# Shaping a minibinder for translation initiation factor 2 subunit beta

Target, initiation factor 2 subunit beta from an unclassified Candidatus Bathyarchaeota archaeon (possibly a single domain): MEDKYLKSLDRALEKIPKKSISAERFEEPKPEIMVFGRSKTMVANFADIAKRLNRDPQHILKFLSKELATKCNFDGQRVFFQGKFQEEPITRLLHIYITNYVVCPICHRPDTKVEKSGRYLSLVCEACGAKSPARPL

Starting minibinder, 80 residues long: SLKRKRMILNAMIRGSESLEENEEYDEIEKLELRISFMEDAIDEFEDDDDIDDEMKKKIRSMKKYLKKFRKALKKLKALQ

Computed backbone of the complex, before any changes:
């Protein structure tokens, strides 16, 4: 087996808090990517990804657009990024998002939701019941 | 295939139209993005011999809107 694959995986794992490694057995949603036009990348199943993560699509997109250094827009089902991006970088960024913003900081399971508390957002874990402040982008 | 080409064109149209109600970007940014969708669609399909009449009609409509959107963008930038 070639070292290139293992090195790429090692870099992705280094961005994950060590306590969340067991949560990687959670089957993360896979983005369905198409590059089209001369300058655009589409994620066709973005609404389904947001639903499976139980997250506001705009919150995920704010993270992704910042990390990809580009603009995006969401049409209710699919998202369009300006630029040509491959599936692997987008999948990697989704994994980082899940690890940092979806995984419960107490029990490390991804079974969480965001609730409004006045002007603040709280992360509520449905697996262990913990409530914590939602991490800012 | 023609089916895939229709899907792509329709996705680009819906992508551009979704910006009309977008609250994240200002009006100049929304116009720039909509123009980019229209330019890409026109560049991809205007000389494609294998698209159907409905797609050709959509491309002609996009060319008209592109002219209007470019004029609007120029006016908005001049006001800044």
């Amino acid at each position: 087996m070639e070292d290139k694959y293992l090195k790429s995986l090692d870099r992705a794992l280094e961005k994950i808090p060590k306590k969340s490694i067991s949560a990687e057995r959670f089957e993360e949603p896979k983005p369905e990517i198409m590059v089209f036009g001369r300058s655009k990348t589409m994620v066709a199943n973005f609404a389904d990804i947001a639903k499976r993560l139980n997250r506001d699509p705009q919150h995920i997109l704010k993270f992704l657009s910042k990390e990809l250094a580009t603009k995006c827009n969401f049409d209710g089902q699919r998202v369009f990024f300006q630029g040509k991006f491959q599936e692997e970088p987008i999948t990697r960024l989704l994994h980082i998002y899940i690890t940092n913003y979806v995984v419960c900081p107490i029990c490390h399971r991804p079974d969480t939701k965001v609730e409004k508390s006045g002007r603040y957002l709280s992360l509520v874990c449905e697996a262990c019941g913990a409530k914590s402040p939602a991490r800012p982008l | 295939s023609l089916k895939r080409k229709r899907m792509i064109l329709n996705a680009m149209i819906r992508g551009s139209e979704s910006l009309e109600e977008n609250e994240e970007y200002d009006e100049i940014e929304k116009l720039e993005l909509r123009i980019s969708f229209m330019e890409d669609a026109i560049d991809e399909f205007e000389d494609d011999d294998d698209i159907d009449d409905e797609m050709k009609k959509k491309i002609r409509s996009m060319k008209k809107y592109l002219k209007k959107f470019r004029k609007a963008l120029k006016k908005l930038k001049a006001l800044q």

The site consists mostly of strands and loops. One side offers the target's Phe36, the Gly37–Arg38 loop and Lys40; the other runs from Lys71 through Asn73 and Asp75 to Phe80 and Gln82. The binder lays two helices against this surface, and Tyr25, in the loop between them, rests on the target's Lys71 and Cys72.

All structures and binding changes here come from computer prediction, not measurement. Each round makes one or more swaps in the template, the best design so far.

## 1. G15Q

G15Q is predicted to leave binding about the same. The binder's Gly15, in the first helix, hydrogen-bonds through its backbone to the target's Asn73. Glutamine bonds to the target's Asn73 and Asp75 and reaches Phe80, but the binder's Phe37 loses touch with Asn73. The gains and losses may cancel, and the starting design remains the template.

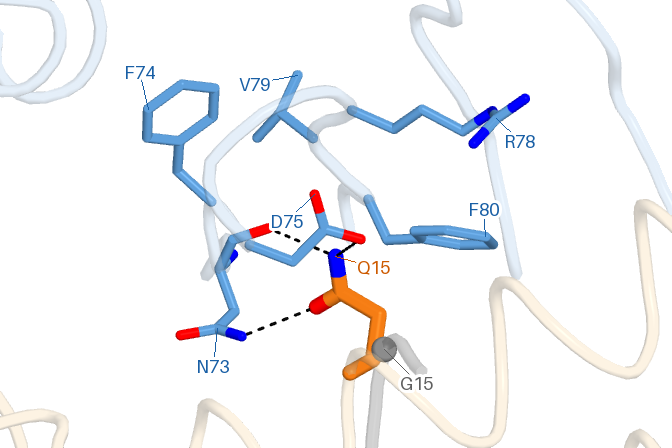
G15Q near the target's Asn73, Asp75 and Phe80, with the old side chain gray, the new one orange and target residues blue. Throughout, dashed lines are the polar contacts of just the one model drawn; the text counts only contacts that most of the models share.

## 2. A11I

The A11I form of the binder is expected to grip the target more tightly. Ala11, in the first helix, only grazes the target's Met42 and Phe80. Isoleucine settles against the target's Phe36, Arg78 and Phe80. Its branched hydrocarbon probably covers aromatic surface that a methyl group cannot reach. A11I joins the template.

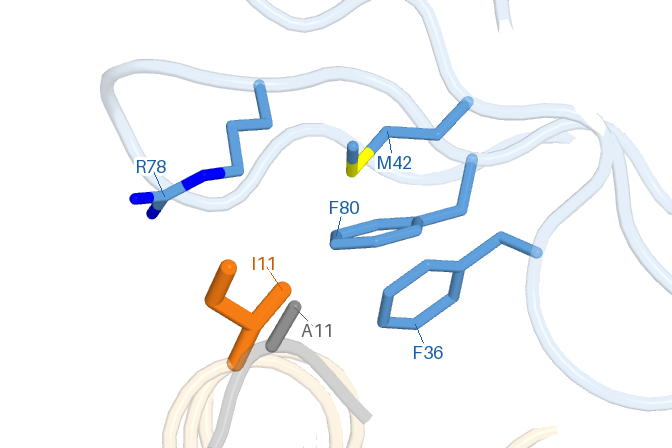
A11I among the target's Phe36, Met42, Arg78 and Phe80.

## 3. G15Q and S36D

With G15Q and S36D together, the modelled interaction loses strength against the template. Gln15 again bonds to the target's Asn73 and Asp75. In the second helix, the binder's Ser36 has hydrogen bonds to the target's Ser39, Lys40 and Gln82, which aspartate trades for a salt bridge to Lys40. The binder's Ile11 also slips off the target's Phe36. This round alone cannot apportion the loss, and neither swap is kept.

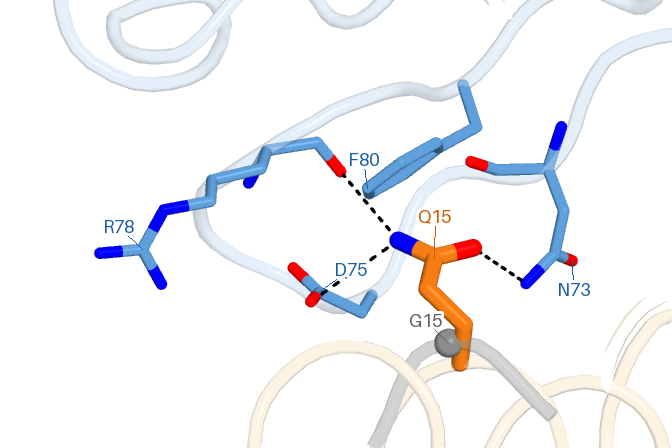
G15Q beside the target's Asn73, Asp75, Arg78 and Phe80.

## 4. E29Q and S36E

E29Q with S36E may render the binder far less potent at binding than the template, according to the prediction. The binder's residue 29, in the second helix, lies against the target's Lys71 as either glutamate or glutamine. Glu36, however, only skims the target's Lys40 and Gln82, and serine's hydrogen bonds are gone. The longer side chain may fit poorly, although neither swap is tested alone. Both are dropped.

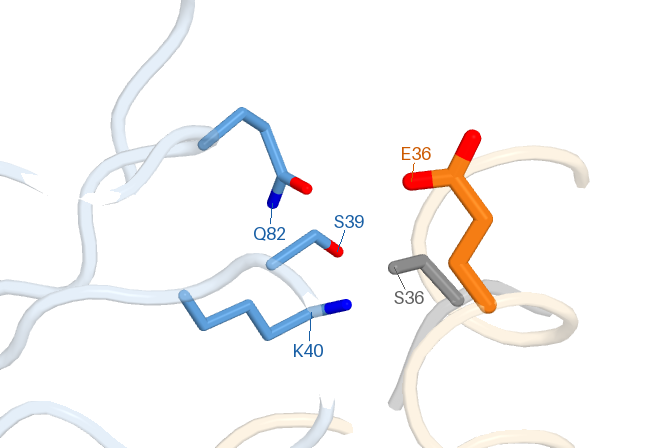
S36E next to the target's Ser39, Lys40 and Gln82.

## 5. G15Q

The G15Q variant, now built on the Ile11 template, loses predicted affinity. Glutamine bonds to the target's Asn73 and Asp75, but glycine's backbone bond disappears. The binder's Ser18 also leaves the target's Asp75, and its Phe37 leaves Asn73. Since Ile11 and Gln15 sit a helical turn apart and both touch the target's Phe80, crowding may explain why a previously neutral swap now carries a cost. Gly15 stays.

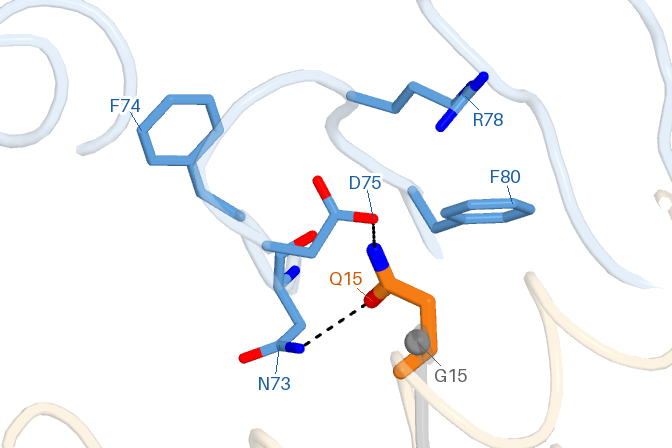
G15Q with the target's Asn73, Asp75 and Phe80.

## 6. S36D

S36D alone makes little difference to computed binding. Serine's hydrogen bonds give way to salt bridges with the target's Arg38 and Lys40, while the binder's Ile8 loses the target's Phe36. A short acid suits these basic neighbours, but apparently only repays what is given up. This points to G15Q as the likelier liability in round 3. The template is unchanged.

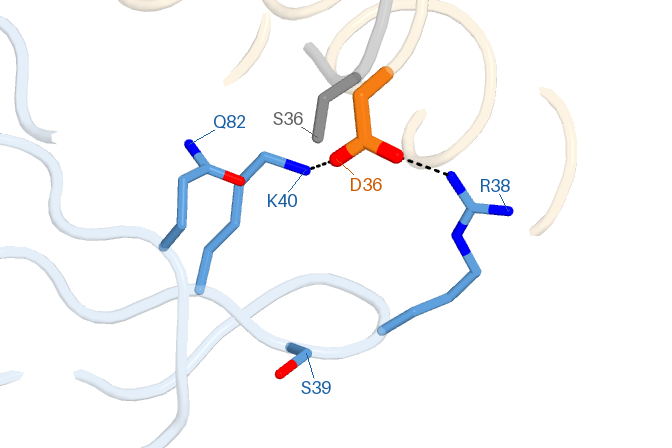
S36D beside the target's Arg38, Ser39, Lys40 and Gln82.

## 7. D43Y

The D43Y form is predicted to hold the target less tightly. Both aspartate and tyrosine at this second-helix position lean on the target's Arg38. The binder's Asp40 gains a salt bridge to that arginine, while its Ser36 loses the bond to the target's Ser39. Removing negative charge near a basic loop may be the cost, though the contacts do not settle it. Asp43 is retained.

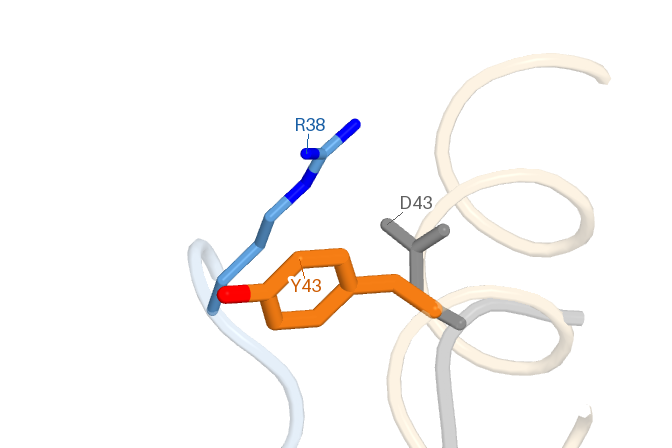
D43Y alongside the target's Arg38.

## 8. E29N

The modelled interaction of the E29N variant keeps roughly the strength of the template. Asparagine rests on the target's Lys71 as glutamate does, and nothing else changes. A negative charge therefore seems dispensable here, despite the lysine opposite. With no clear gain, the swap is not adopted.

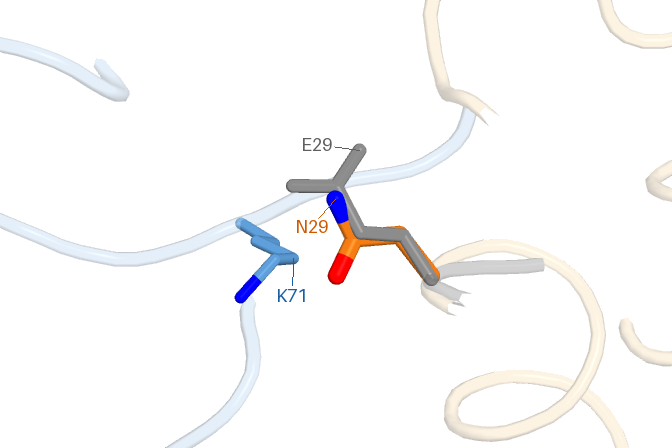
E29N against the target's Lys71.

## 9. E29Y

E29Y is expected to render the binder far less potent at binding than the template. The new tyrosine keeps the contact with the target's Lys71 and adds a hydrogen bond to the backbone of Cys72, but the binder's Tyr25 comes away from Lys71. Because Tyr25 uses these same target residues, the two rings may be competing for one spot. Glu29 remains.

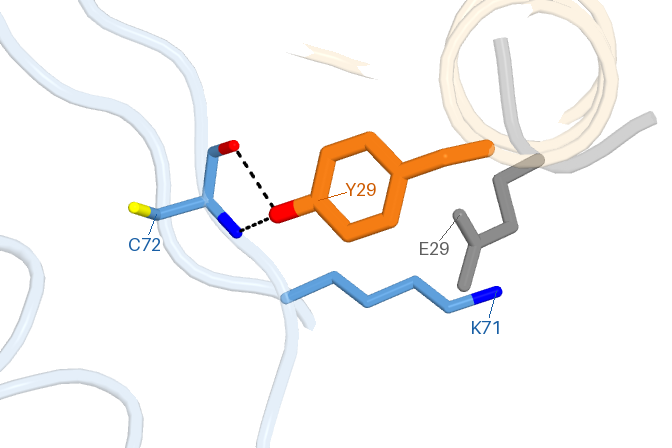
E29Y near the target's Lys71 and Cys72.

## 10. S18Q

The S18Q variant loses a great deal of predicted affinity. Ser18, in the first helix, hydrogen-bonds to the target's Asn73 and lies against Asp75. Glutamine preserves only the Asp75 contact. Although it can also form hydrogen bonds, it may be too long for a place where the helix runs close to the target. The swap is discarded.

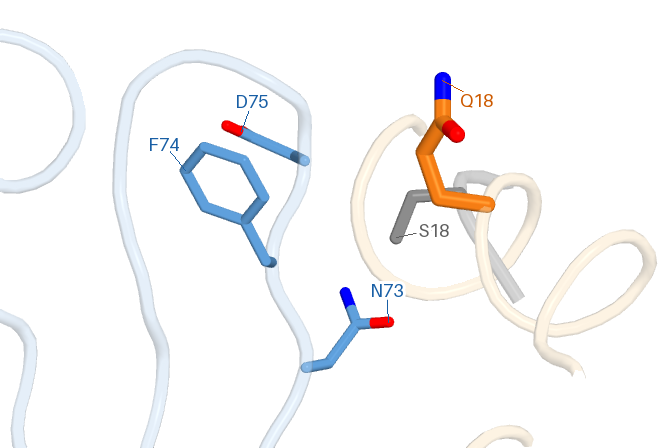
S18Q by the target's Asn73, Phe74 and Asp75.

## 11. D40L

D40L makes predicted binding much weaker. The binder's Asp40, in the second helix, sits against the target's Gly37, hydrogen-bonds to Ser39 and forms a salt bridge with Lys40. Leucine can supply neither polar interaction, which may be why the variant has no reliably modelled binding position. The template keeps its aspartate.

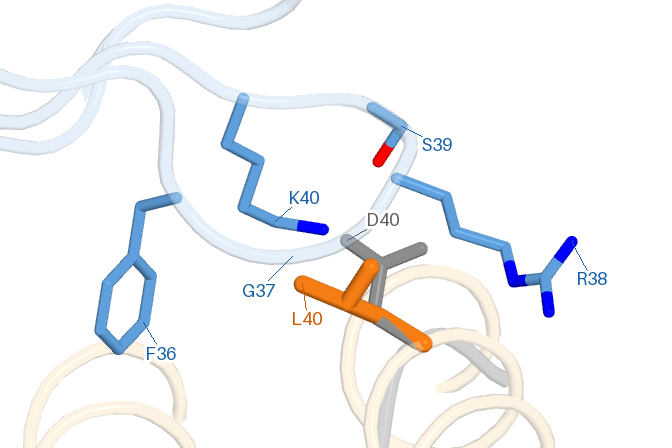
D40L, overlaid on the template's pose, beside the target's Gly37, Arg38, Ser39 and Lys40.

## 12. S18A and E29V

The form carrying S18A and E29V is computed to grip the target about as tightly as the template. Ala18 still touches the target's Asp75 but cannot bond to Asn73, while Val29 maintains the contact with the target's Lys71. Unless the swaps offset each other, serine's hydrogen bond is expendable, and the loss in round 10 more likely reflects glutamine's size. Neither swap is carried forward.

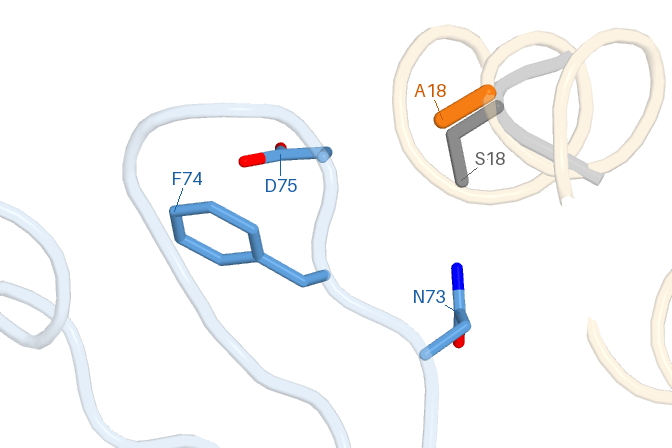
S18A close to the target's Asn73, Phe74 and Asp75.

## 13. D40I

The predicted interaction of the D40I variant loses much of its strength against the template. Like leucine, isoleucine cannot replace aspartate's bonds to the target's Ser39 and Lys40, and no dependable pose emerges. Two differently shaped hydrocarbons fare alike, suggesting that this site needs the polar, charged group. Asp40 stays.

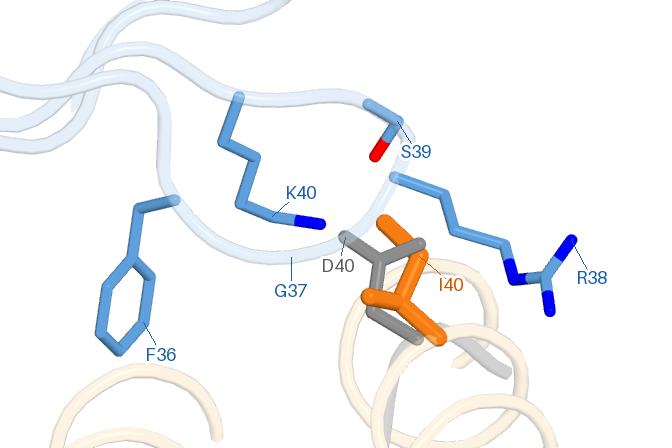
D40I, superimposed on the template's pose, with the target's Gly37, Arg38, Ser39 and Lys40.

## 14. L19H

L19H, the modelling suggests, may leave the binder far less potent at binding than the template. Leu19, in the first helix, lies against the target's Asn73, whereas histidine finds no lasting contact. The binder shifts: its Gly15 and Ser18 lose their bonds to Asn73, and its Ile11 leaves the target's Phe36. Leucine probably helps seat the helix in a way the flat, polar ring cannot, and it is retained.

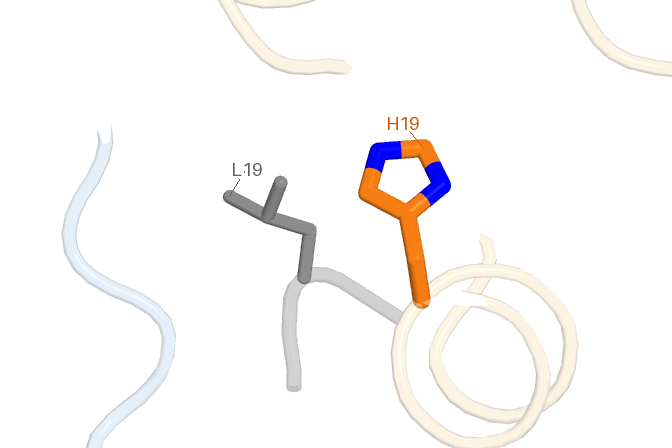
L19H with the old binder laid onto the new pose, and no target residue near enough to be drawn.

## 15. S36Q and D40W

The variant with S36Q and D40W suffers a large drop in predicted affinity. The original serine and aspartate both engage the target's Ser39 and Lys40; with the larger replacements, the binder cannot be placed with confidence. The result agrees with the other losses of Asp40, but the share of each swap is unknown. Both are set aside.

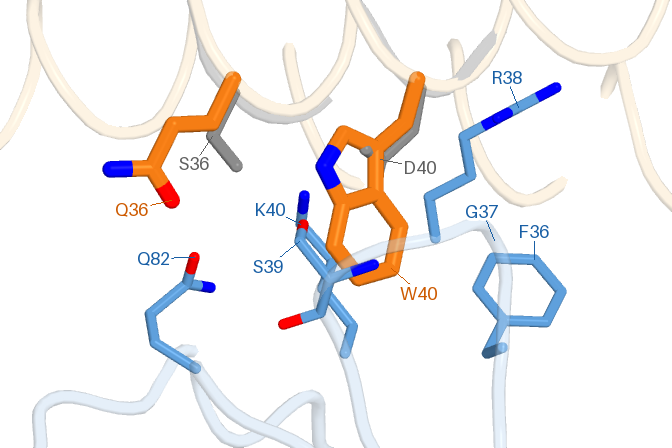
S36Q and D40W, overlaid on the template's pose, around the target's Arg38, Ser39, Lys40 and Gln82.

## 16. G15Y

G15Y makes computed binding far weaker. Glycine lets the binder's backbone approach the target's Asn73 closely enough to hydrogen-bond, while the tyrosine variant yields no trustworthy pose. A rigid ring probably cannot fit into so narrow a space. The template is unchanged.

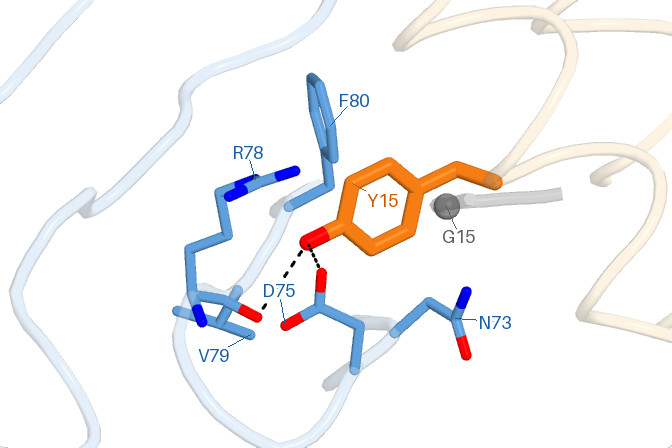
G15Y among the target's Asn73, Asp75, Arg78 and Phe80.

## 17. G15M

The G15M form is expected to grip the target much less tightly. Methionine preserves the backbone bond to the target's Asn73 and touches Asp75 and Phe80. Yet the binder's Ser18, Ser36 and Phe37 lose contacts with the target's Asp75, Ser39 and Asn73, respectively. It seems to crowd the site as glutamine does, without the side-chain hydrogen bonds that may soften the cost. Gly15 stays.

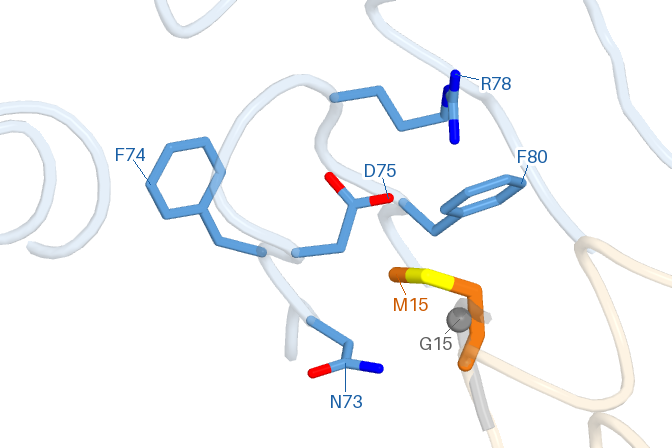
G15M next to the target's Asn73, Asp75 and Phe80.

## 18. M12Y and S36D

With M12Y and S36D, the predicted interaction gains strength over the template. Met12, in the first helix, touches the target's Phe36; tyrosine keeps that contact, extends to Gly37 and hydrogen-bonds to its backbone. Asp36 replaces serine's bonds with salt bridges to the target's Arg38 and Lys40. The binder's Glu39 and Asp40 also engage Arg38, although Asp40 gives up its bond to the target's Ser39.

Since S36D alone is about neutral, the gain probably comes from Tyr12 or from the two swaps cooperating around the same target loop. Both enter the template.

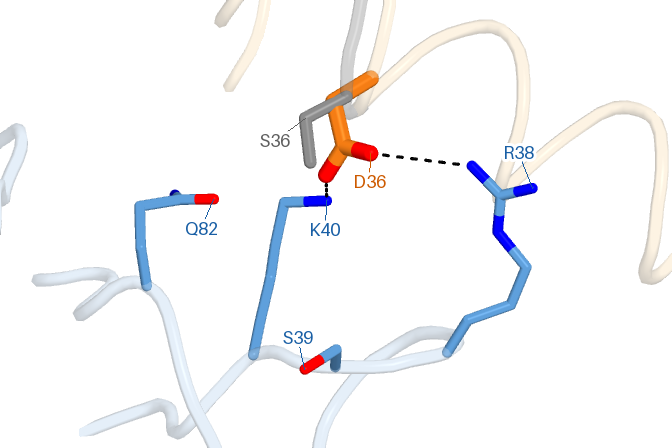
S36D with the target's Arg38, Ser39, Lys40 and Gln82.

## What this target asks of a binder

The best design combines A11I, M12Y and S36D. It is predicted to bind far better than the starting design, with a confidently modelled interface.

Final sequence: SLKRKRMILNIYIRGSESLEENEEYDEIEKLELRIDFMEDAIDEFEDDDDIDDEMKKKIRSMKKYLKKFRKALKKLKALQ

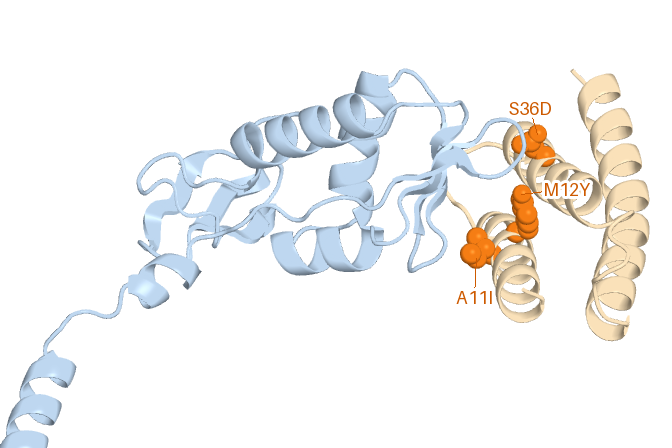
The final complex, with the target pale blue, the binder pale orange and the side chains at A11I, M12Y and S36D as orange spheres.

On the binder's first helix, the predictions favor a branched hydrophobe at position 11, covering the target's Phe36 and Phe80. They also favor tyrosine at 12, at least when paired with Asp36, reaching the backbone of the target's Gly37. Where this helix passes the target's Asn73 and Asp75, they prefer glycine at 15, a small residue at 18 and leucine at 19.

On the second helix, the predictions favor acids facing the target's Arg38 and Lys40. The binder's Asp40 appears especially important, Asp43 is preferred to tyrosine, and position 36 accepts serine or aspartate. Position 29 seems to need modest size more than charge, leaving the binder's Tyr25 room at the target's Lys71 and Cys72. The binder's Leu33 and Phe37, never varied, complete the surface against the target's Gln82 and Phe80.

The swaps to avoid, by these predictions, are added bulk at binder positions 15 and 18, histidine at 19, tyrosine at 29 and hydrophobes at 40. A new contact seems worthwhile only when its neighbours can keep theirs or find better ones.